# Shaping a nanobody against dTDP-4-dehydrorhamnose reductase

The starting design is a nanobody with no reliable modelled position on its target, dTDP-4-dehydrorhamnose reductase from Gammaproteobacteria. Every structure and binding outcome here comes from computer modelling, not measurement.

Target sequence, possibly a single domain: MRACLGDQASIIRTAWVYSQHGNNFVKTMLRLMREKDQLGVVYDQVGSPTWARGLAETVWLLAEKMASDMGDVSEKIGSKSQTPIYHWTDAGVASWYDFAVAIQEIALEQGLLDKKIPIYPIPASAYPTPAKRPSYSVLDKTSIETATGVQPQHWRSALIEAVKGISL

Starting nanobody: QVQLAESGGGLVQPGGSLRLSCSASGGISDFDTVGWYRQAPGKQRELVASIDMDRYGTTNYADSVKGRFTISRDNVEKRVYLEMNNLKPEDTAVYYCNAFLWGLFYWGQGTQVTVSS

Modelled complex:
Amino acid sequence: MRACLGDQASIIRTAWVYSQHGNNFVKTMLRLMREKDQLGVVYDQVGSPTWARGLAETVWLLAEKMASDMGDVSEKIGSKSQTPIYHWTDAGVASWYDFAVAIQEIALEQGLLDKKIPIYPIPASAYPTPAKRPSYSVLDKTSIETATGVQPQHWRSALIEAVKGISL
Amino acid sequence: QVQLAESGGGLVQPGGSLRLSCSASGGISDFDTVGWYRQAPGKQRELVASIDMDRYGTTNYADSVKGRFTISRDNVEKRVYLEMNNLKPEDTAVYYCNAFLWGLFYWGQGTQVTVSS
């Protein structure tokens, strides 16, 4: 994701983004949990699930910081030869399997699902592909936390809030 | 529900060529990885070729098919192809399209390829 202000830009790298809208892992899991009697989900690929709302709020705060800094240093406007790169995700770590299990638990508690199905952990190697996917995709958020003063919410807490706004 | 559909199988003589095609009901470009697997009678299913669906389109091939088979994607027709050239009897198998997205594997029903005199 990119945050832009005039001719200035910053890059925000993120991972495992989901929202209440559109096609994403959370909505896919909820649909499958209504349709299927069981699911197998990969357990040995890990990352940080990231709610799009928290990401959008962080992008806004970074844009405000960039505007404040540009107003204070007019000579620096012409020396923007490198685009800063930041990393943002929600806090914590999950495999796809853990993420799926949490989605079911939260949706059952909130009444969005009316049945529980078995979710089985499967290794990625059960169906090996030669594509090299990272088994560990947890990002270091220190620079954006320093720049904005914001610490991320834990991914499960964000998911609880996100599921409240989902229509099935 | 996403469904994968294969086409292009058939009977061919040794040294011949076939082109397999794979499509998905929701769009093949939405997956992280698409690939072809094959299963010969009495053998386990094995990877033949795969392609990443990102902007780089990185491909990979089993050693047994390198130089003879080519996997490719067509974003206009929304298909993934396997071009199979210089076919040998040992290439005889059911060929399956496979896709991976968000910790989930999807499989087609398979298409038969037979290489025989």
């Amino acid at each position: 994701m990119r945050a832009c202000l005039g001719d200035q830009a910053s890059i925000i790298r993120t991972a495992w983004v989901y929202s209440q809208h559109g096609n994403n892992f959370v909505k896919t899991m909820l649909r499958l949990m209504r349709e299927k009697d069981q699911l197998g989900v990969v357990y040995d690929q890990v990352g940080s699930p990231t709610w799009a709302r928290g990401l959008a709020e962080t992008v806004w705060l970074l844009a405000e910081k960039m505007a404040s800094d540009m107003g204070d240093v007019s000579e620096k406007i012409g020396s923007k030869s490198q685009t800063p790169i930041y990393h943002w995700t929600d806090a914590g770590v999950a495999s796809w399997y853990d993420f799926a299990v949490a989605i079911q638990e939260i949706a059952l508690e909130q009444g969005l699902l009316d049945k529980k199905i078995p979710i089985y952990p499967i290794p990625a190697s059960a169906y090996p592909t030669p594509a090299k996917r990272p088994s560990y995709s947890v990002l270091d958020k220190t620079s954006i936390e320093t720049a904005t003063g914001v610490q991320p919410q834990h991914w499960r807490s964000a998911l609880i809030e996100a599921v409240k706004g989902i229509s099935l | 529900q996403v469904q994968l559909a294969e086409s292009g199988g058939g009977l061919v003589q040794p040294g011949g060529s076939l082109r397999l095609s794979c499509s998905a009901s929701g769009g093949i470009s939405d997956f992280d990885t698409v690939g072809w697997y094959r299963q010969a009678p009495g053998k386990q299913r094995e990877l033949v070729a795969s392609i990443d669906m990102d902007r780089y389109g990185t491909t990979n091939y089993a050693d047994s098919v390198k130089g003879r088979f080519t996997i490719s994607r067509d974003n206009v027709e929304k298909r993934v192809y396997l071009e199979m050239n210089n076919l040998k009897p040992e290439d005889t198998a059911v060929y399956y399209c496979n896709a991976f997205l968000w910790g989930l594997f999807y499989w087609g029903q398979g298409t038969q390829v037979t290489v025989s005199s």

Residues are numbered sequentially along each chain, without an antibody numbering scheme. Each candidate carries substitutions in the nanobody and is compared with its parent, the best design so far.

## The CDR3 loop

What does F105G, in CDR3, do? It is predicted to be deleterious. Glycine removes an aromatic ring and loosens the backbone, but neither version docks convincingly, so contacts cannot explain the result.

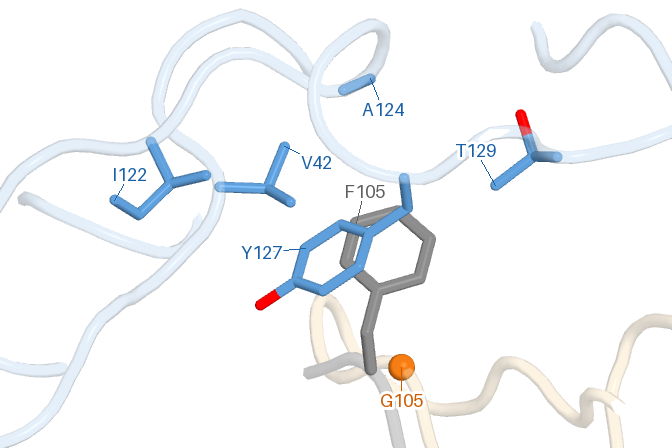
F105G near target V42, I122 and Y127, with the old side chain in gray, the new one in orange and target residues in blue. Throughout, dashed lines are the polar contacts of just the one model drawn; the text counts only contacts that most of the models share.

How does G103N fare in the same loop? The modelled interaction gets weaker. Asparagine adds a polar side chain and may restrict the loop's shape, though the placement is uncertain both before and after.

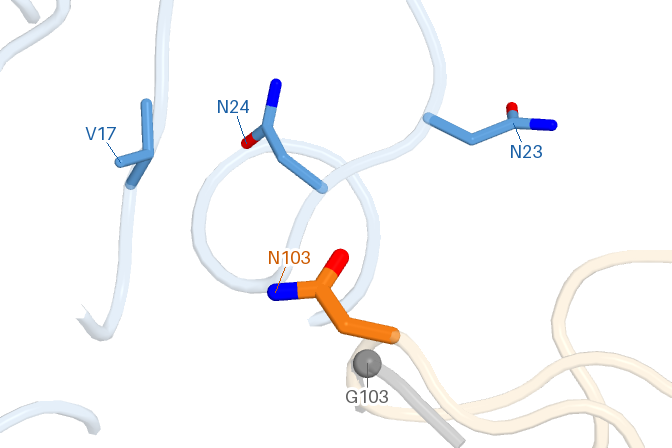
G103N near target V17, N23 and N24, with the old binder laid onto the new pose.

What about F100Y? This substitution is predicted to be beneficial. The nanobody now has a defined pose, in which Y100 hydrogen-bonds to target Q45. Tyrosine keeps the ring and adds a hydroxyl, which plausibly helps locate the loop. This candidate becomes the parent.

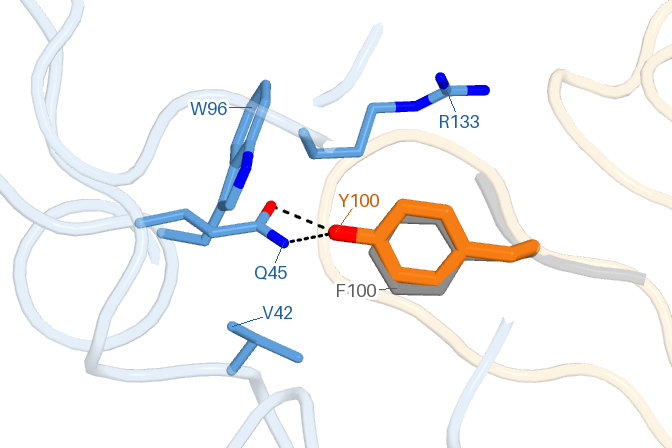
F100Y with target V42, Q45, W96 and R133.

## The CDRs along target P130 to R133

What happens with D52E in CDR2? It is predicted to be neutral. The nanobody's aspartate rests against target A131, and the longer glutamate keeps that contact while forming a salt bridge with target R133. That brings no clear gain, so the parent stays.

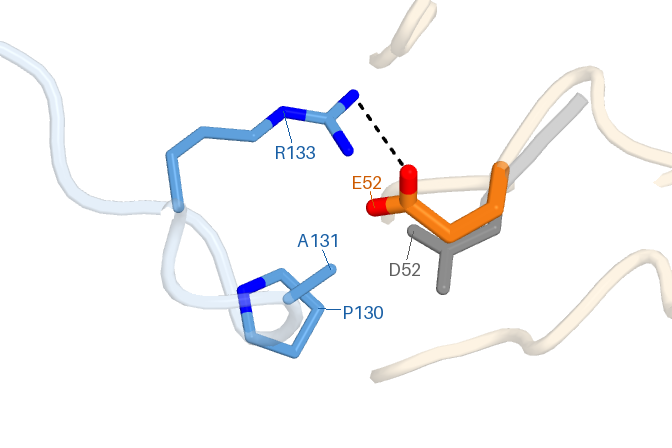
D52E with target P130, A131 and R133.

How do D32N, S50F, G103V and F105Y work together? The modelled interaction gets much weaker, and the pose becomes unreliable. In the parent, D32 in CDR1 forms a salt bridge with target R133, S50 in CDR2 touches target P130, G103 hydrogen-bonds backbone to backbone with target V42, and F105 lies against target I122 and Y127. Lost charge or added bulk could be responsible, but no single substitution can be blamed.

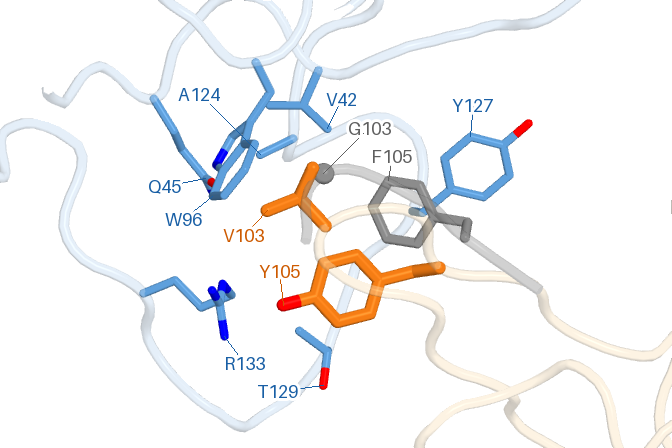
F105Y and G103V with target residues including V42, Y127 and R133.

## CDR3 and its neighbours

What comes of pairing Y100N with F105L? The pair is predicted to be strongly deleterious, leaving no dependable placement. Both nanobody positions lose an aromatic ring. Asparagine can hydrogen-bond, but may be too short to reach target Q45 as tyrosine does, while leucine offers target I122 and Y127 a smaller surface.

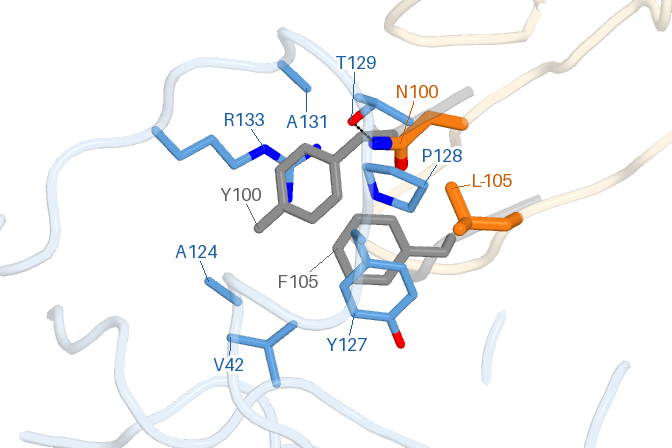
F105L and Y100N with target residues including V42, Y127 and R133.

What is the effect of D32T, S50D, L104F and Y106G? The modelled interaction weakens sharply, and the docking is uncertain. Threonine gives up the charge paired with target R133, and aspartate puts a charge where serine met the nonpolar target P130. In the parent's CDR3, L104 contacts target M29 and Y106 grazes target T28. The effects cannot be separated.

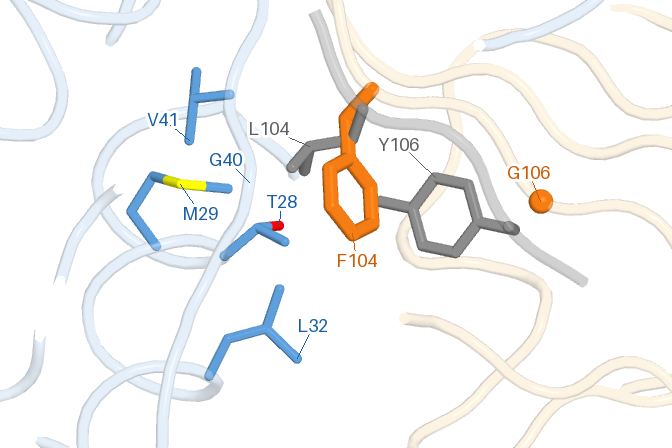
L104F and Y106G with target T28, M29, L32, G40 and V41.

And S50A with L104F? Together they are predicted to be beneficial. A50 keeps the contact with target P130, while F104 reaches beyond target M29 to L32 and L39, a hydrophobic patch that seems to suit a larger ring. Nanobody D52 and T58 also gain contact with P130, and D52 hydrogen-bonds to the backbone of target A131. Both substitutions carry forward and share the credit.

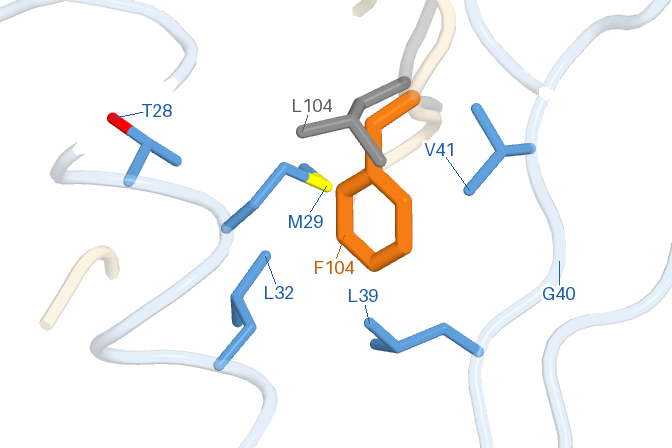
L104F with target residues including M29, L32 and L39.

How does the combination D32G, D52E, Y100L and G103S perform? It is predicted to be highly deleterious, and the model no longer settles on a pose. In the parent, D32, D52 and Y100 all engage target R133. Leucine cannot make tyrosine's hydrogen bond to target Q45, and serine may disturb the backbone pairing with target V42. D52E was neutral alone earlier, so the others are likelier causes.

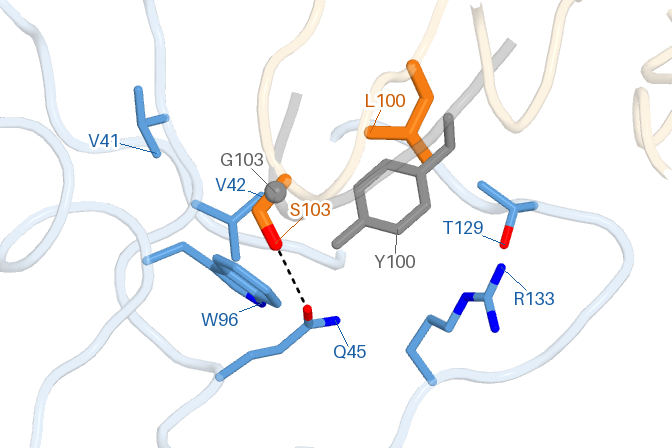
G103S and Y100L with target residues including V42, Q45 and R133.

What does G103W do alone? The modelled interaction becomes far weaker, with no trustworthy pose. The nanobody's glycine bonds through its backbone to V42, on a target strand. Every replacement tried here, small or large, appears in a poorer candidate, suggesting that the close approach needs glycine's lack of a side chain or its flexibility.

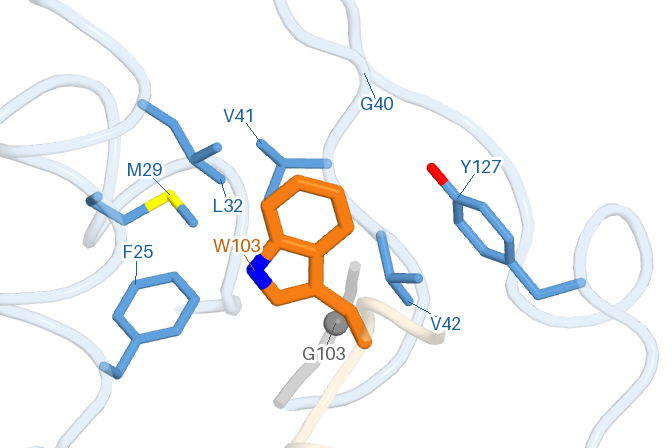
G103W with target residues including F25, V41 and V42.

## CDR2 and the far end of CDR3

What follows from T58S with F105L? The pair is predicted to be severely deleterious, and the placement becomes uncertain. Serine removes a methyl group from the CDR2 residue touching target P130, and leucine replaces the ring against target I122 and Y127. Reduced nonpolar contact is a possible cause, but neither change is isolated.

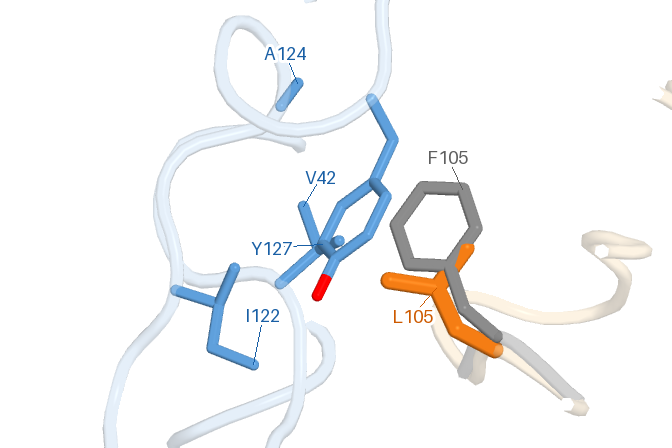
F105L with target V42, I122, A124 and Y127.

How about A50N with Y106W? The modelled interaction is essentially unchanged. N50 still touches target P130 and adds a hydrogen bond to the backbone of target P128. Where Y106 brushed target T28 and L32, tryptophan sits more firmly on T28, which nanobody W102 now also contacts. The cost of burying a polar amide may offset these additions. The parent is retained.

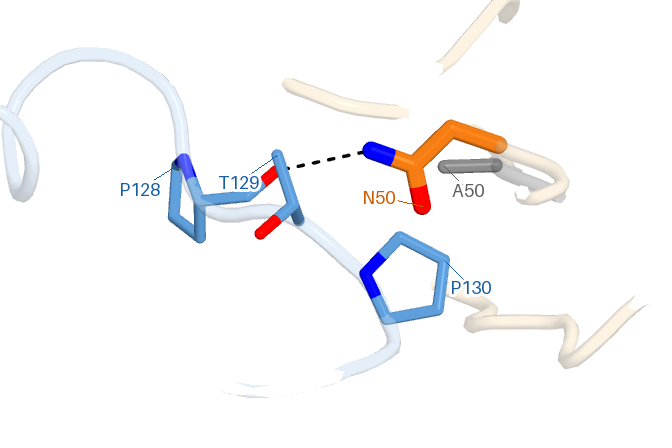
A50N with target P128, T129 and P130.

What do Y100I and Y106F do together? They are predicted to be strongly deleterious, and the defined pose disappears. Y106 only skims target T28 and L32, whereas Y100 bonds to target Q45 and leans on R133. Losing the tyrosine at 100 is therefore the likelier cause, though both changed.

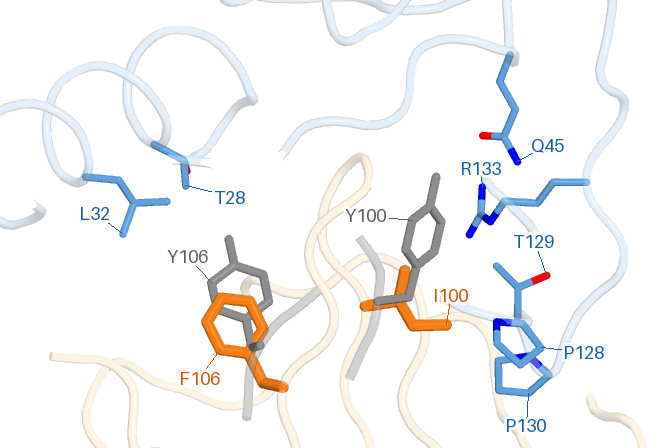
Y100I and Y106F with target residues including T28, L32, Q45 and R133.

What happens when T58I accompanies F105G? The modelled interaction gets stronger. I58 keeps the contact with target P130 using a more hydrophobic side chain, while G105 leaves target I122 and only grazes Y127. Nanobody L47 gains contact with target P128, N98 with Y127 and Y100 with V42, while Y37 loses Y127. Removing the ring may let the surfaces settle differently. F105G alone was deleterious in the starting design, so context seems to matter. Both substitutions pass to the new parent.

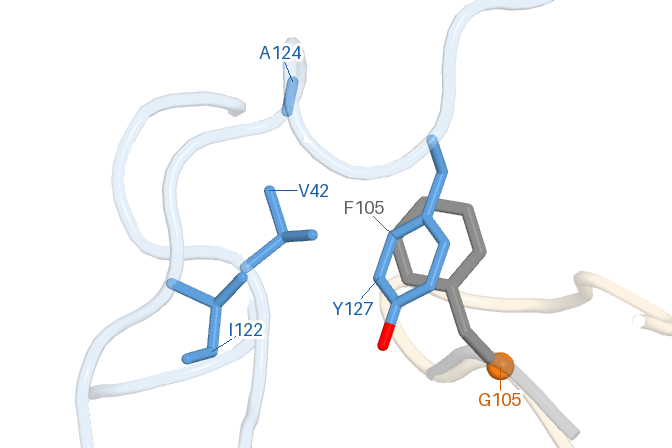
F105G with target V42, I122, A124 and Y127.

## CDR1, CDR2 and CDR3 at the target's loops

What is the result of S29F, T33V, D52E and L101R? The set is predicted to be beneficial and is kept. In CDR1, V33 gives up threonine's hydrogen bond to target R133 but touches P130 as well as T129, a plausible fit for a nonpolar side chain. E52 preserves the R133 salt bridge and the bond to the A131 backbone, and now also rests against A131. Nanobody position 29 makes no steady contact either way, and R101, previously out of contact, just reaches target N23. Y100 loses its contact with target V42 and its bond to Q45. No one substitution can claim the gain.

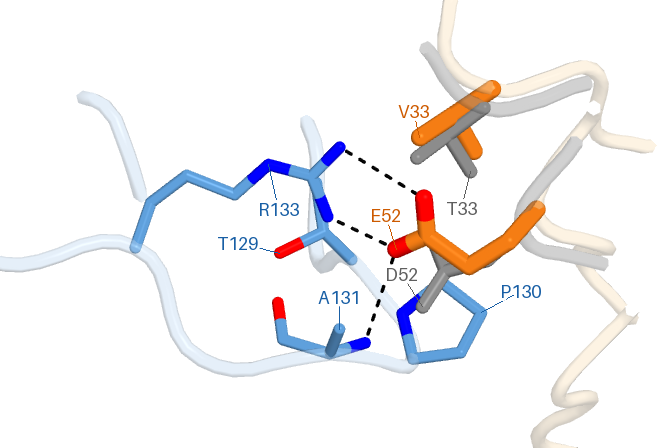
D52E and T33V with target T129, P130, A131 and R133.

## What this target wants

The best design overall carries S29F, T33V, S50A, D52E, T58I, F100Y, L101R, L104F and F105G. It has a confidently modelled interface and is predicted to bind far better than the start.

Final nanobody: QVQLAESGGGLVQPGGSLRLSCSASGGIFDFDVVGWYRQAPGKQRELVAAIEMDRYGITNYADSVKGRFTISRDNVEKRVYLEMNNLKPEDTAVYYCNAYRWGFGYWGQGTQVTVSS

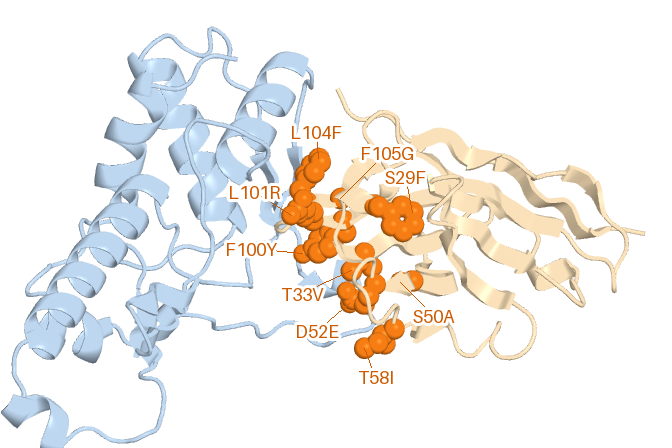
The final complex, with the target in pale blue, the binder in pale orange and side chains that differ from the start as orange spheres.

The predictions favor largely nonpolar cover for the target loop from Y127 to A131. Nanobody V33, A50 and I58 gather around target P130, joined by framework N60. Framework Y37 and L47 meet target P128, while N98 and W107 meet Y127. An acidic side chain at nanobody position 52 pairs with target R133.

In CDR3, they favor glycine at 103 for backbone pairing with target V42, and phenylalanine at 104 for target M29, L32 and L39. Nanobody W102 covers target N23, N24, F25 and W96, and Y106 touches L32. Tyrosine is preferred at 100, where it ends up against target Y127 and T129, so its ring may matter beyond the earlier Q45 bond.

The predictions argue against any side chain at 103 and, less directly, against nonaromatic residues at 100. Position 105 depends on its surroundings, with glycine favored only in a later design alongside I58. An added hydrogen bond or salt bridge is not enough in itself to strengthen predicted binding.